Mutating a nanobody against a UPAR/Ly6 domain protein

The target is a UPAR/Ly6 domain-containing protein from Percomorphaceae, or possibly one domain of it: MKTVIFALLVLLATTQSEALRCKCGGTYRNCRDPVETCYGSNQACASVIITVGSRPSYFQSCMSLLDCNKLNRPGISTARCCTTDLCNR

The starting nanobody, numbered sequentially along its chain, is: QVQLVESGGGPVEAGGSLRLSCAASGRTLSNYYLAWFRQAPGKEREFLSVLSLSDGYTSIADSVKGRFTMSRDPAKITVYLQMNGLKPEDTAVYYCAAFGLVTGSNGGPSILEEDWGQGTQVTVSS

Modelled complex:
């Protein structure tokens, strides 16, 4: 019985993946919680500055790593993309 | 998809001027940015200017500030790049691009839509 319970706990630990958690805030986000859980594959935490517009805008969000990297557009936007919890300060 | 058609390129003598046009069509563009880029042979694509369709804000790259100006036709989704004081080093293919900030799967903004025109050749002779 103890061996079966230990094996089940190891299986549960090996089959679960933790969703990435990121800061949520800034322009373009209506965040109720300063932390959001990312859903989907290849997620990243983003910290983005939009330089186009009458004032620079800033936001923090979950997004796919691919989408985050696309936000590095010279003259338009700059993004820091990272994959550890709450890394998008 | 946004379709973009550039025009107005061609040969020009050094010191001359050209006005490039980019006509945009397709989906609703109210939250889009239209931008000009260029690519000279053997070089990476270089950002030149951007215009926000939502509020009319424009920005010009430092490398061409004072010589190039971006504007739009308020009646159409057409943007222009006025190029003055052209130099041989301005020889390149000039591209119009559209970038949309759309809501991503996580409810946050993402630049998920980028569309490029075919480009228009500008050749500046000495």
């Amino acid at each position: 019985m103890k061996t079966v319970i230990f094996a089940l706990l190891v299986l549960l630990a090996t089959t679960q993946s933790e969703a990435l958690r990121c800061k949520c805030g800034g322009t373009y986000r209506n965040c109720r919680d300063p932390v959001e859980t990312c859903y989907g594959s290849n997620q990243a935490c983003a910290s983005v500055i939009i330089t186009v517009g009458s004032r620079p805008s800033y936001f923090q969000s979950c997004m796919s790593l691919l989408d985050c990297n696309k936000l590095n557009r010279p003259g338009i936007s700059t993004a820091r993309c990272c994959t550890t919890d709450l890394c998008n300060r | 998809q946004v379709q973009l058609v550039e025009s107005g390129g061609g040969p020009v003598e050094a010191g001359g001027s050209l006005r490039l046009s980019c006509a945009a069509s397709g989906r609703t563009l109210s939250n889009y940015y239209l931008a000009w880029f260029r690519q000279a042979p053997g070089k990476e694509r270089e950002f030149l200017s951007v215009l926000s369709l939502s509020d009319g804000y424009t920005s010009i790259a430092d490398s061409v500030k004072g010589r190039f100006t971006m504007s739009r036709d308020p009646a159409k989704i057409t943007v222009y790049l006025q190029m003055n004081g052209l130099k041989p080093e301005d020889t390149a293919v000039y591209y119009c691009a559209a970038f949309g900030l759309v809501t991503g799967s996580n409810g946050g903004p993402s630049i998920l839509e980028e569309d490029w025109g075919q480009g228009t050749q500008v050749t500046v002779s000495s």

Every structure and effect described here comes from a computer prediction of the interface, not from a measurement.

Does P109→I/S110→A, which makes the binder's CDR3 loop more hydrophobic, give a better binder than the starting design, which has no reliable placement on the target? No, they are predicted to be on par. The variant finds no clear site either, and the start remains the baseline, which only an improvement replaces.

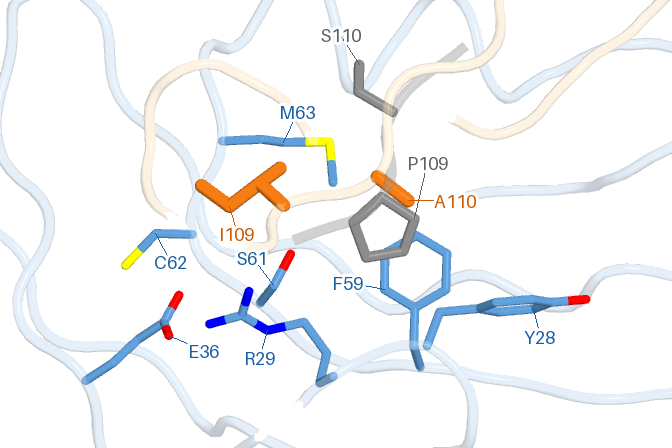
P109→I/S110→A, with old side chains gray, new ones orange, and target residues including Y28, R29 and F59 blue. The close-ups each come from a single predicted structure, whose polar contacts are dashed; the text goes by what most predictions agree on, which may be fewer bonds.

Would V50→T/D55→S/G107→T/P109→I, spread over CDR2 and CDR3, be a gain or a loss for binding? A predicted loss. Neither design docks convincingly, so there are no contacts to explain it.

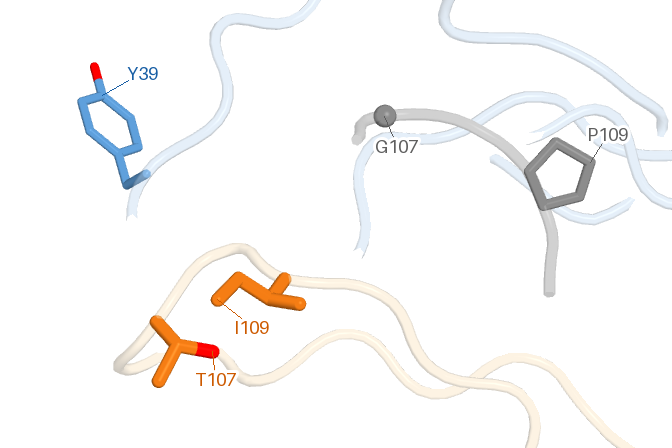
P109→I and G107→T beside target Y39.

What is the impact of G100→P/N106→S/P109→I/I111→S, which moves a proline and adds two serines in CDR3? Negative, by prediction. The binder still has no settled position, leaving the cause unclear.

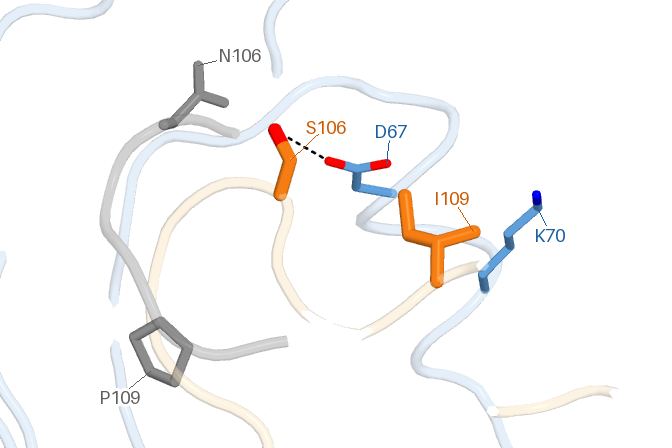
N106→S and P109→I with target D67 and K70.

Is T103→R/N106→D/S110→T/I111→S, which puts two charges into CDR3, worse at binding than the baseline? No, it is predicted to be better, and it becomes the baseline. The binder now has a defined site. Its D106 forms a salt bridge with target R29 and a hydrogen bond to the backbone of target N30, while its T110 and S111 only graze the surface and its R103 has no consistent partner. The aspartate may anchor the loop, though the four mutations share the credit.

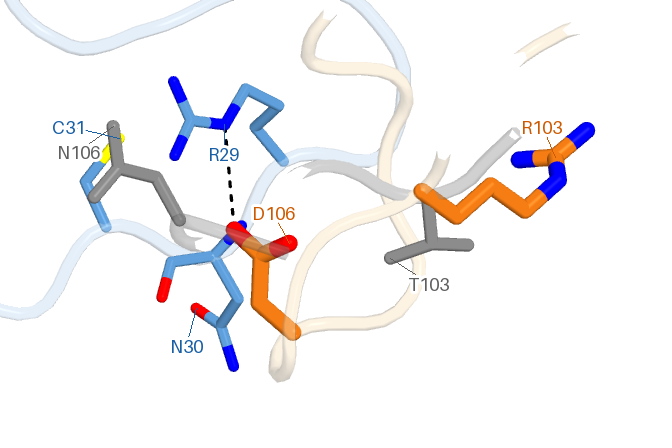
N106→D and T103→R with target R29, N30 and C31.

Does D106→G/P109→K make a better binder, replacing that aspartate and a proline that rests on target F59? No, a far poorer one is predicted, with no clear placement. Losing an acid and adding a lysine probably suits the area around the target's positive R29 badly.

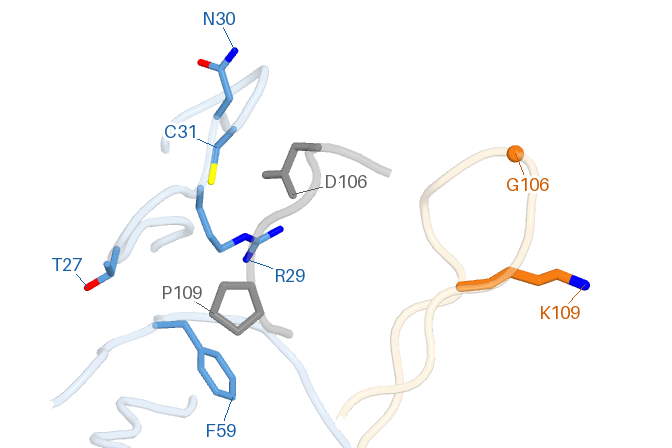
P109→K and D106→G with target R29, N30 and F59.

Would Y33→F/Y57→T/T110→D/E114→W be a gain or a loss? Binder Y33, in CDR1, touches target V52, binder Y57 lies along target V52 to S54, binder T110 grazes the surface, and binder E114 pairs with target R73. The prediction is a large loss, and the docking becomes uncertain. Removing the salt bridge and the ring at binder position 57 could both contribute.

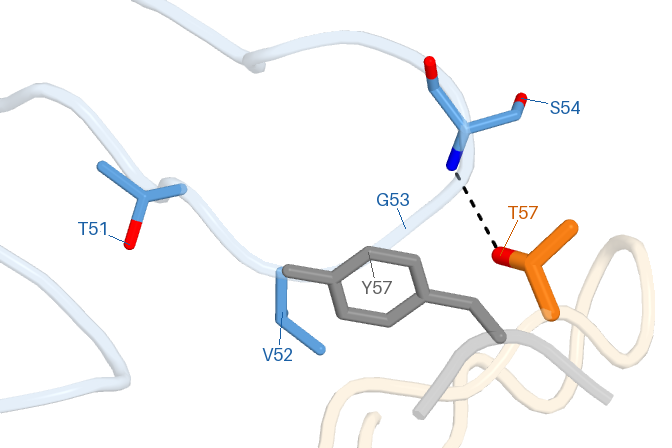
Y57→T beside target V52, G53 and S54.

How does V50→T/G108→M affect binding, given that the valine sits against target V52 and I76 and the glycine skims target Y28 and R29? Negatively, in the prediction, with no dependable placement left. Threonine may be too polar for that hydrophobic patch, or methionine too bulky for the loop.

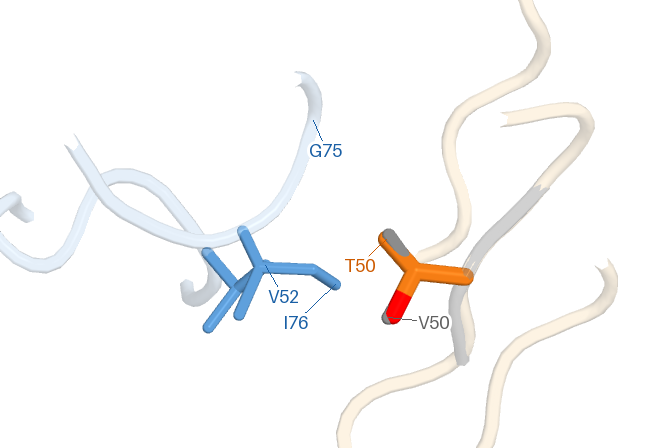
V50→T with target V52, G75 and I76.

Is Y33→W/F99→E/D106→L/P109→E worse than the baseline? In order, the old residues meet the target at V52, at R73 and I76, at R29 and N30, and at F59. No, predicted binding is comparable, and the baseline stays. The binder shifts: its W33 covers target I50, V52 and I76, and its E99 pairs with target R73. These contacts may offset the lost salt bridge to target R29.

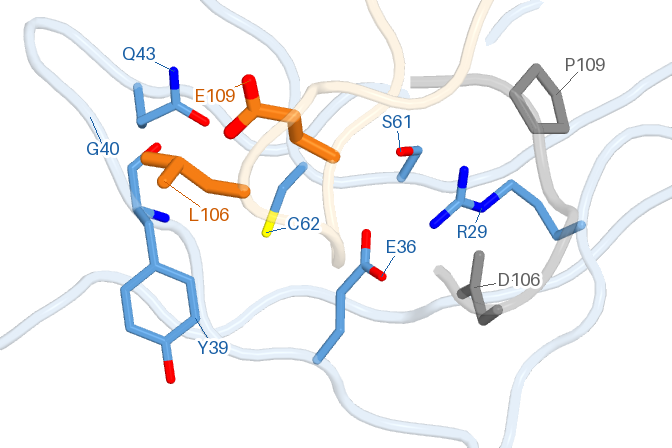
P109→E and D106→L with target R29, Y39 and C62.

Is the Y57→S/L101→F version a better binder, changing the tyrosine along target V52 to S54 and a CDR3 leucine on target I50? Yes, it is predicted to be far better, and both mutations carry forward. Binder F101 reaches target I50, V52, L71 and S77, while binder S57 holds no lasting contact. Binder S111 also gains a hydrogen bond to target D67. The larger ring plausibly fills a hydrophobic patch better than leucine, although neither mutation is tested alone.

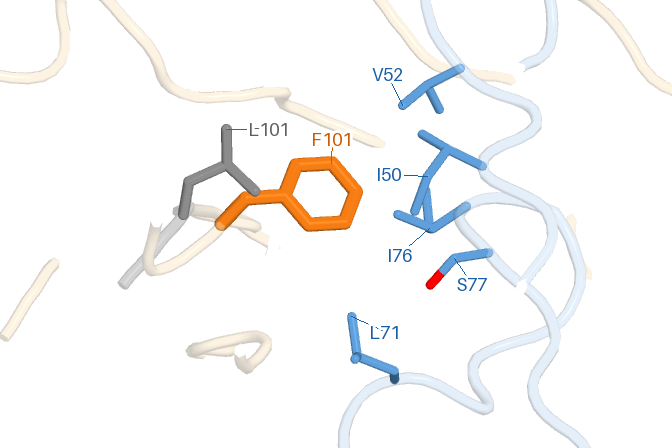
L101→F among target I50, V52, L71 and S77.

Would F99→Y/P109→Q be a gain or a loss, when the phenylalanine lies on target R73 and I76 and the proline now on target Y28, I50 and F59? A computed loss. The tyrosine keeps the same partners, but the binder shifts, its glutamine hydrogen bonds to target Q43 and the Y39 backbone, and the salt bridge to target R29 breaks. A polar side chain seems a poor match for the proline's hydrophobic site.

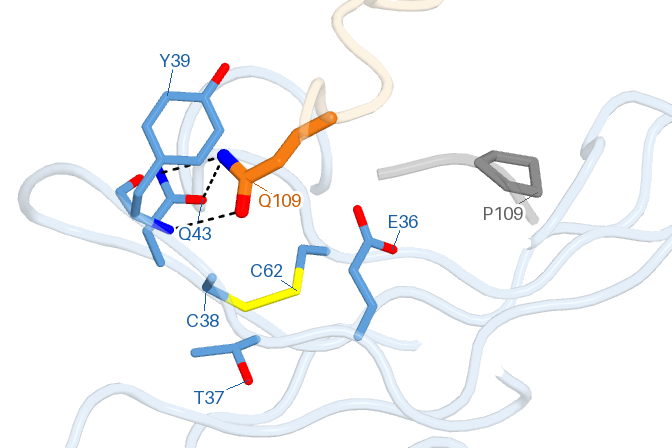
P109→Q with target C38, Y39, Q43 and C62.

What is the impact of F99→L/T110→V, which alters the same phenylalanine and a threonine brushing target M63, D67 and L71? Strongly negative, as modelled. Leucine keeps target I76 but loses R73, and valine settles on target R29 and F59 as the binder moves. A flat ring may support the arginine in a way leucine cannot.

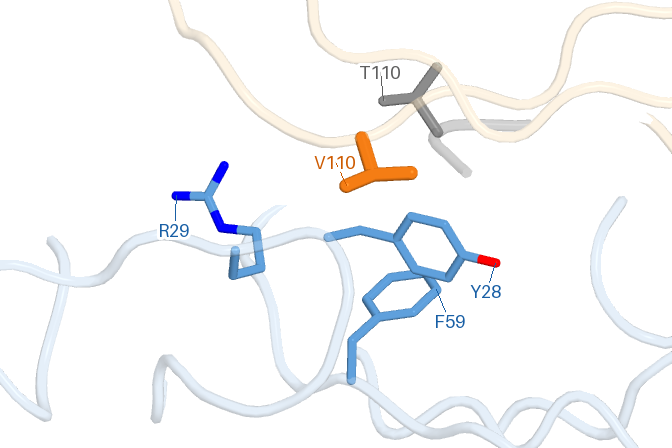
T110→V with target Y28, R29 and F59.

Is Y33→P/F101→L/D106→N/P109→I worse than the baseline? The old residues touch, respectively, the target's V52, its patch around L71, its R29 and its patch around F59. Yes, it is predicted to be far worse, with no trustworthy placement. Shrinking the ring, neutralizing the aspartate and constraining CDR1 with proline are all possible causes.

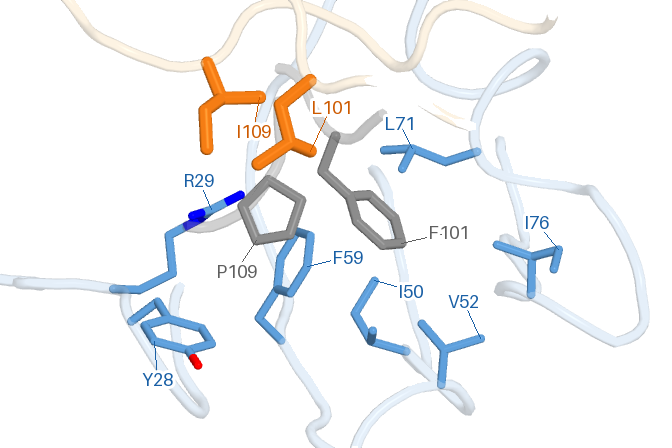
P109→I and F101→L with target Y28, I50, F59 and L71.

Does Y33→F/S111→D make a better binder, changing the tyrosine on target V52 and the serine bonded to target D67? No, a much poorer one is expected. The phenylalanine keeps target V52 and adds I50, but the new aspartate sits close to target D67. Trading a hydrogen bond for repulsion between two acids is the likelier problem.

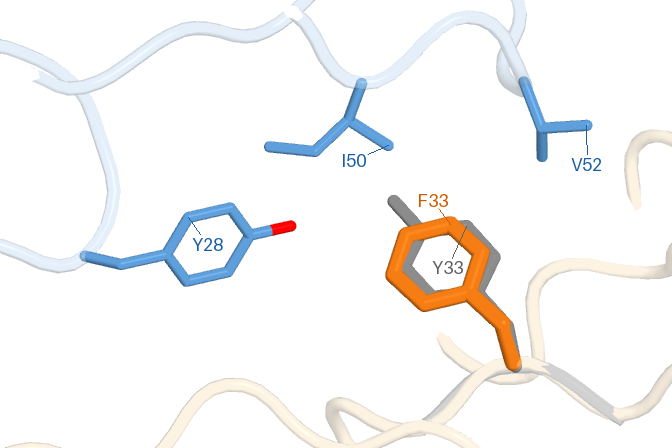
Y33→F with target Y28, I50 and V52.

Would Y33→R/F101→Y/S111→K/L112→I be a gain or a loss? The first three positions meet the target's V52, hydrophobic patch and D67, and the leucine rests on target L71 and I76. A large loss is predicted, and the binder has no clear site. Lysine could in principle pair with target D67, but added charge and polarity at the hydrophobic contacts may outweigh that.

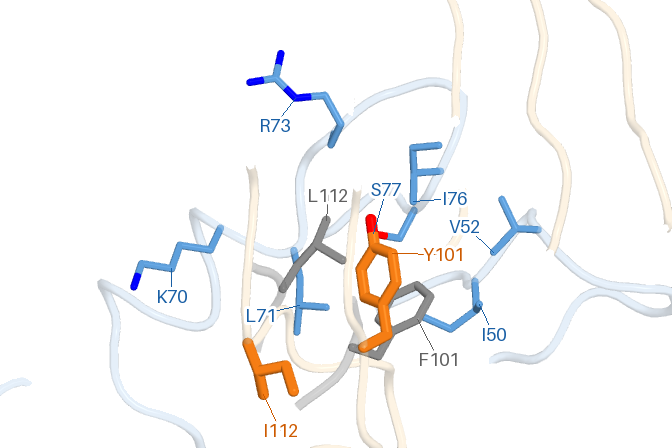
L112→I and F101→Y with target I50, V52, L71 and I76.

How does F99→V/G108→D affect binding, replacing the ring on target R73 and I76 and the glycine near target Y28 and R29? Very negatively, by prediction. The aspartate gains a salt bridge to target R29, yet valine reaches only target I76, and binder S111 loses its bond to target D67. As with leucine, a smaller side chain at binder position 99 appears costly.

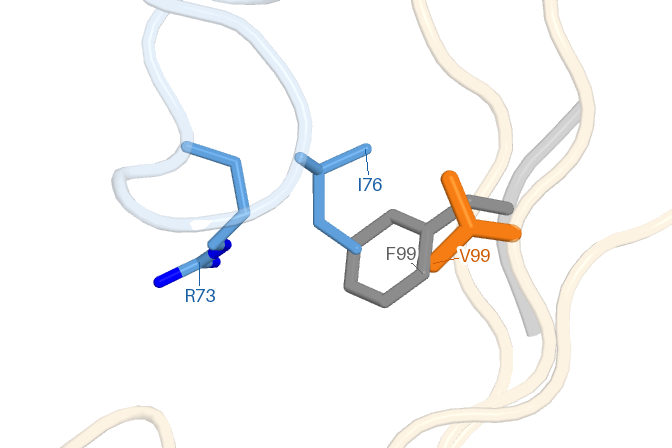
F99→V beside target R73 and I76.

Is V50→A/F101→I/D106→E/S111→D worse than the baseline? The first two residues cover the target's hydrophobic surface around V52, and the others engage target R29 and D67. Yes, it is computed to be far worse. In a shifted complex, alanine loses target I76, isoleucine moves toward target Y28 and F59, and glutamate meets target R32 instead of R29. Binder D111 again faces target D67, which supports the repulsion idea.

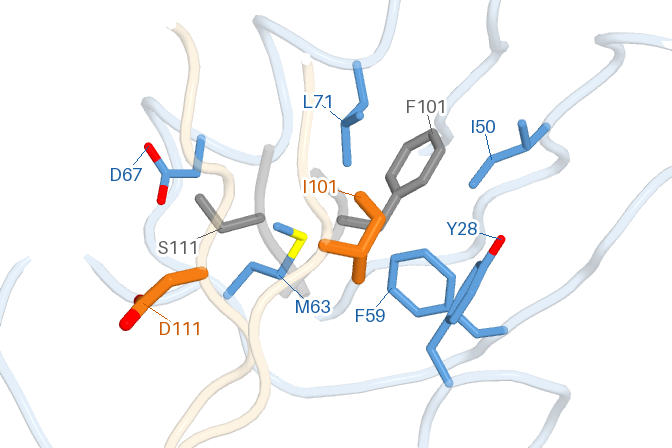
F101→I and S111→D with target Y28, F59, D67 and L71.

Is the Y33→S/P109→Y version a better binder, with a smaller residue at target V52 and a larger one at target Y28, I50 and F59? No, it is predicted to be far poorer. Serine hardly reaches target V52, and tyrosine leaves the proline's site for glancing contacts around target S61 to M63. Its ring may be too large to fit.

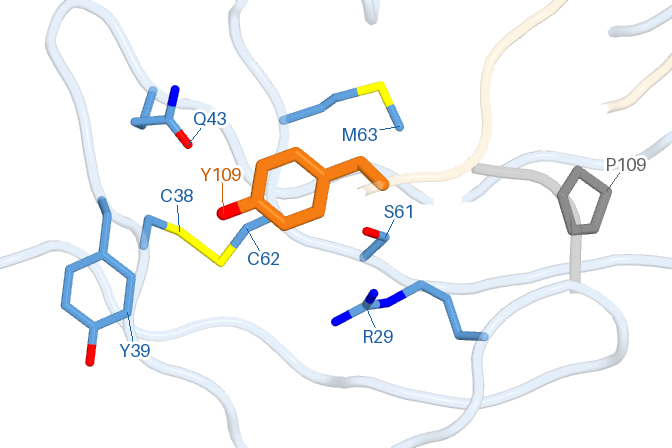
P109→Y with target R29, S61, C62 and M63.

Would Y33→A/P109→I, at the same two positions with the same partners, be a gain or a loss? A predicted gain, making this the baseline. Alanine still touches target V52. Isoleucine nestles against target Y28, I50, F59 and L71, and its backbone hydrogen bonds to that of target Y28. Unlike proline, it has a backbone NH to offer, which may help. The same mutation appears in earlier variants that do not improve, so any benefit probably depends on the surrounding residues, perhaps including the alanine.

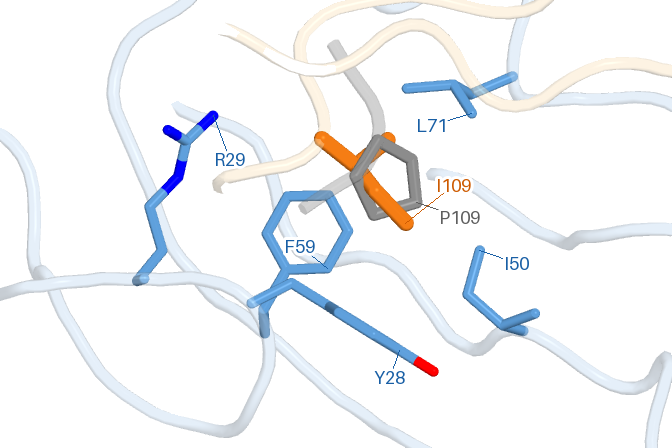
P109→I among target Y28, I50, F59 and L71.

What is the impact of S57→N/L112→I? In this baseline, the serine lies on target G53 and S54, hydrogen bonding to the latter's backbone, and the leucine touches target K70 and L71. The expected impact is negative. Both replacements keep those neighbors, but the hydrogen bond disappears and binder I109 loses target L71, suggesting that exact length and branching matter here.

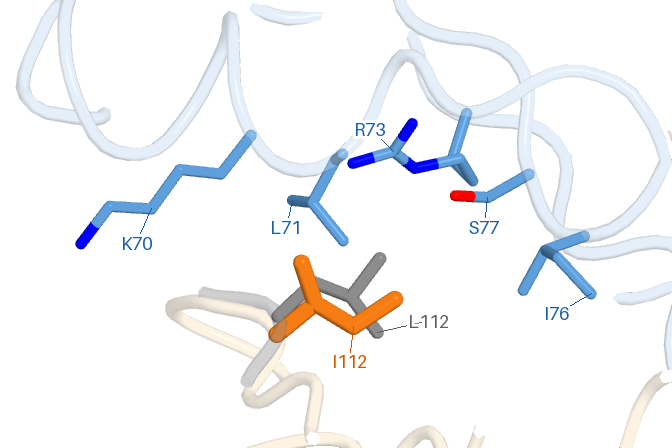
L112→I with target K70, L71 and I76.

The best design overall carries Y33→A/Y57→S/L101→F/T103→R/N106→D/P109→I/S110→T/I111→S and is predicted to bind far better than the start, with a confidently modelled interface: QVQLVESGGGPVEAGGSLRLSCAASGRTLSNYALAWFRQAPGKEREFLSVLSLSDGSTSIADSVKGRFTMSRDPAKITVYLQMNGLKPEDTAVYYCAAFGFVRGSDGGITSLEEDWGQGTQVTVSS

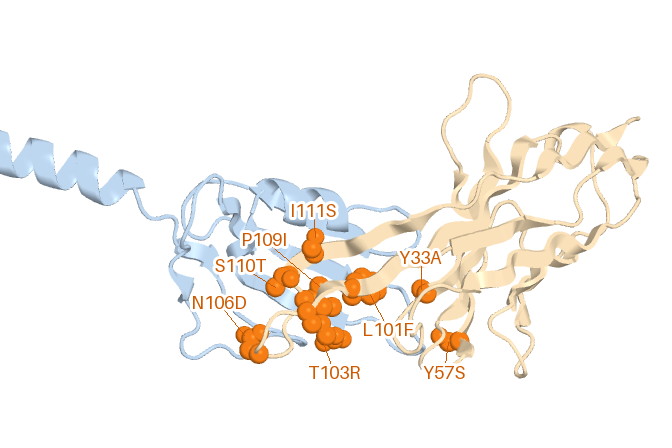
The final complex, with the target pale blue, the binder pale orange and the mutated side chains as orange spheres.

So what does this target want from a binder? The predictions favor well-fitted hydrophobic side chains in CDR3: phenylalanine at 101 on target I50 and L71, isoleucine at 109 on those two plus target Y28 and F59, phenylalanine at 99 on target R73 and I76, and leucine at 112 on target K70 and L71. Binder A33 and V50 cover target V52, while the framework's F37 and F47 meet the target loop from R73 to G75.

Around that core, they favor small polar groups and complementary charges. Binder D55 and S57 hydrogen bond to target S54, binder S111 does so to target D67, and binder E114 pairs with target R73. The salt bridge from binder D106 to target R29 accompanies the first defined placement but is not among the final contacts, so it may be dispensable.

Because every variant combines mutations, the warnings are inferences. The predictions disfavor an acid at binder position 111, a smaller aliphatic residue at 99 or 101, glutamine or tyrosine at 109, and a smaller or more polar residue at 50.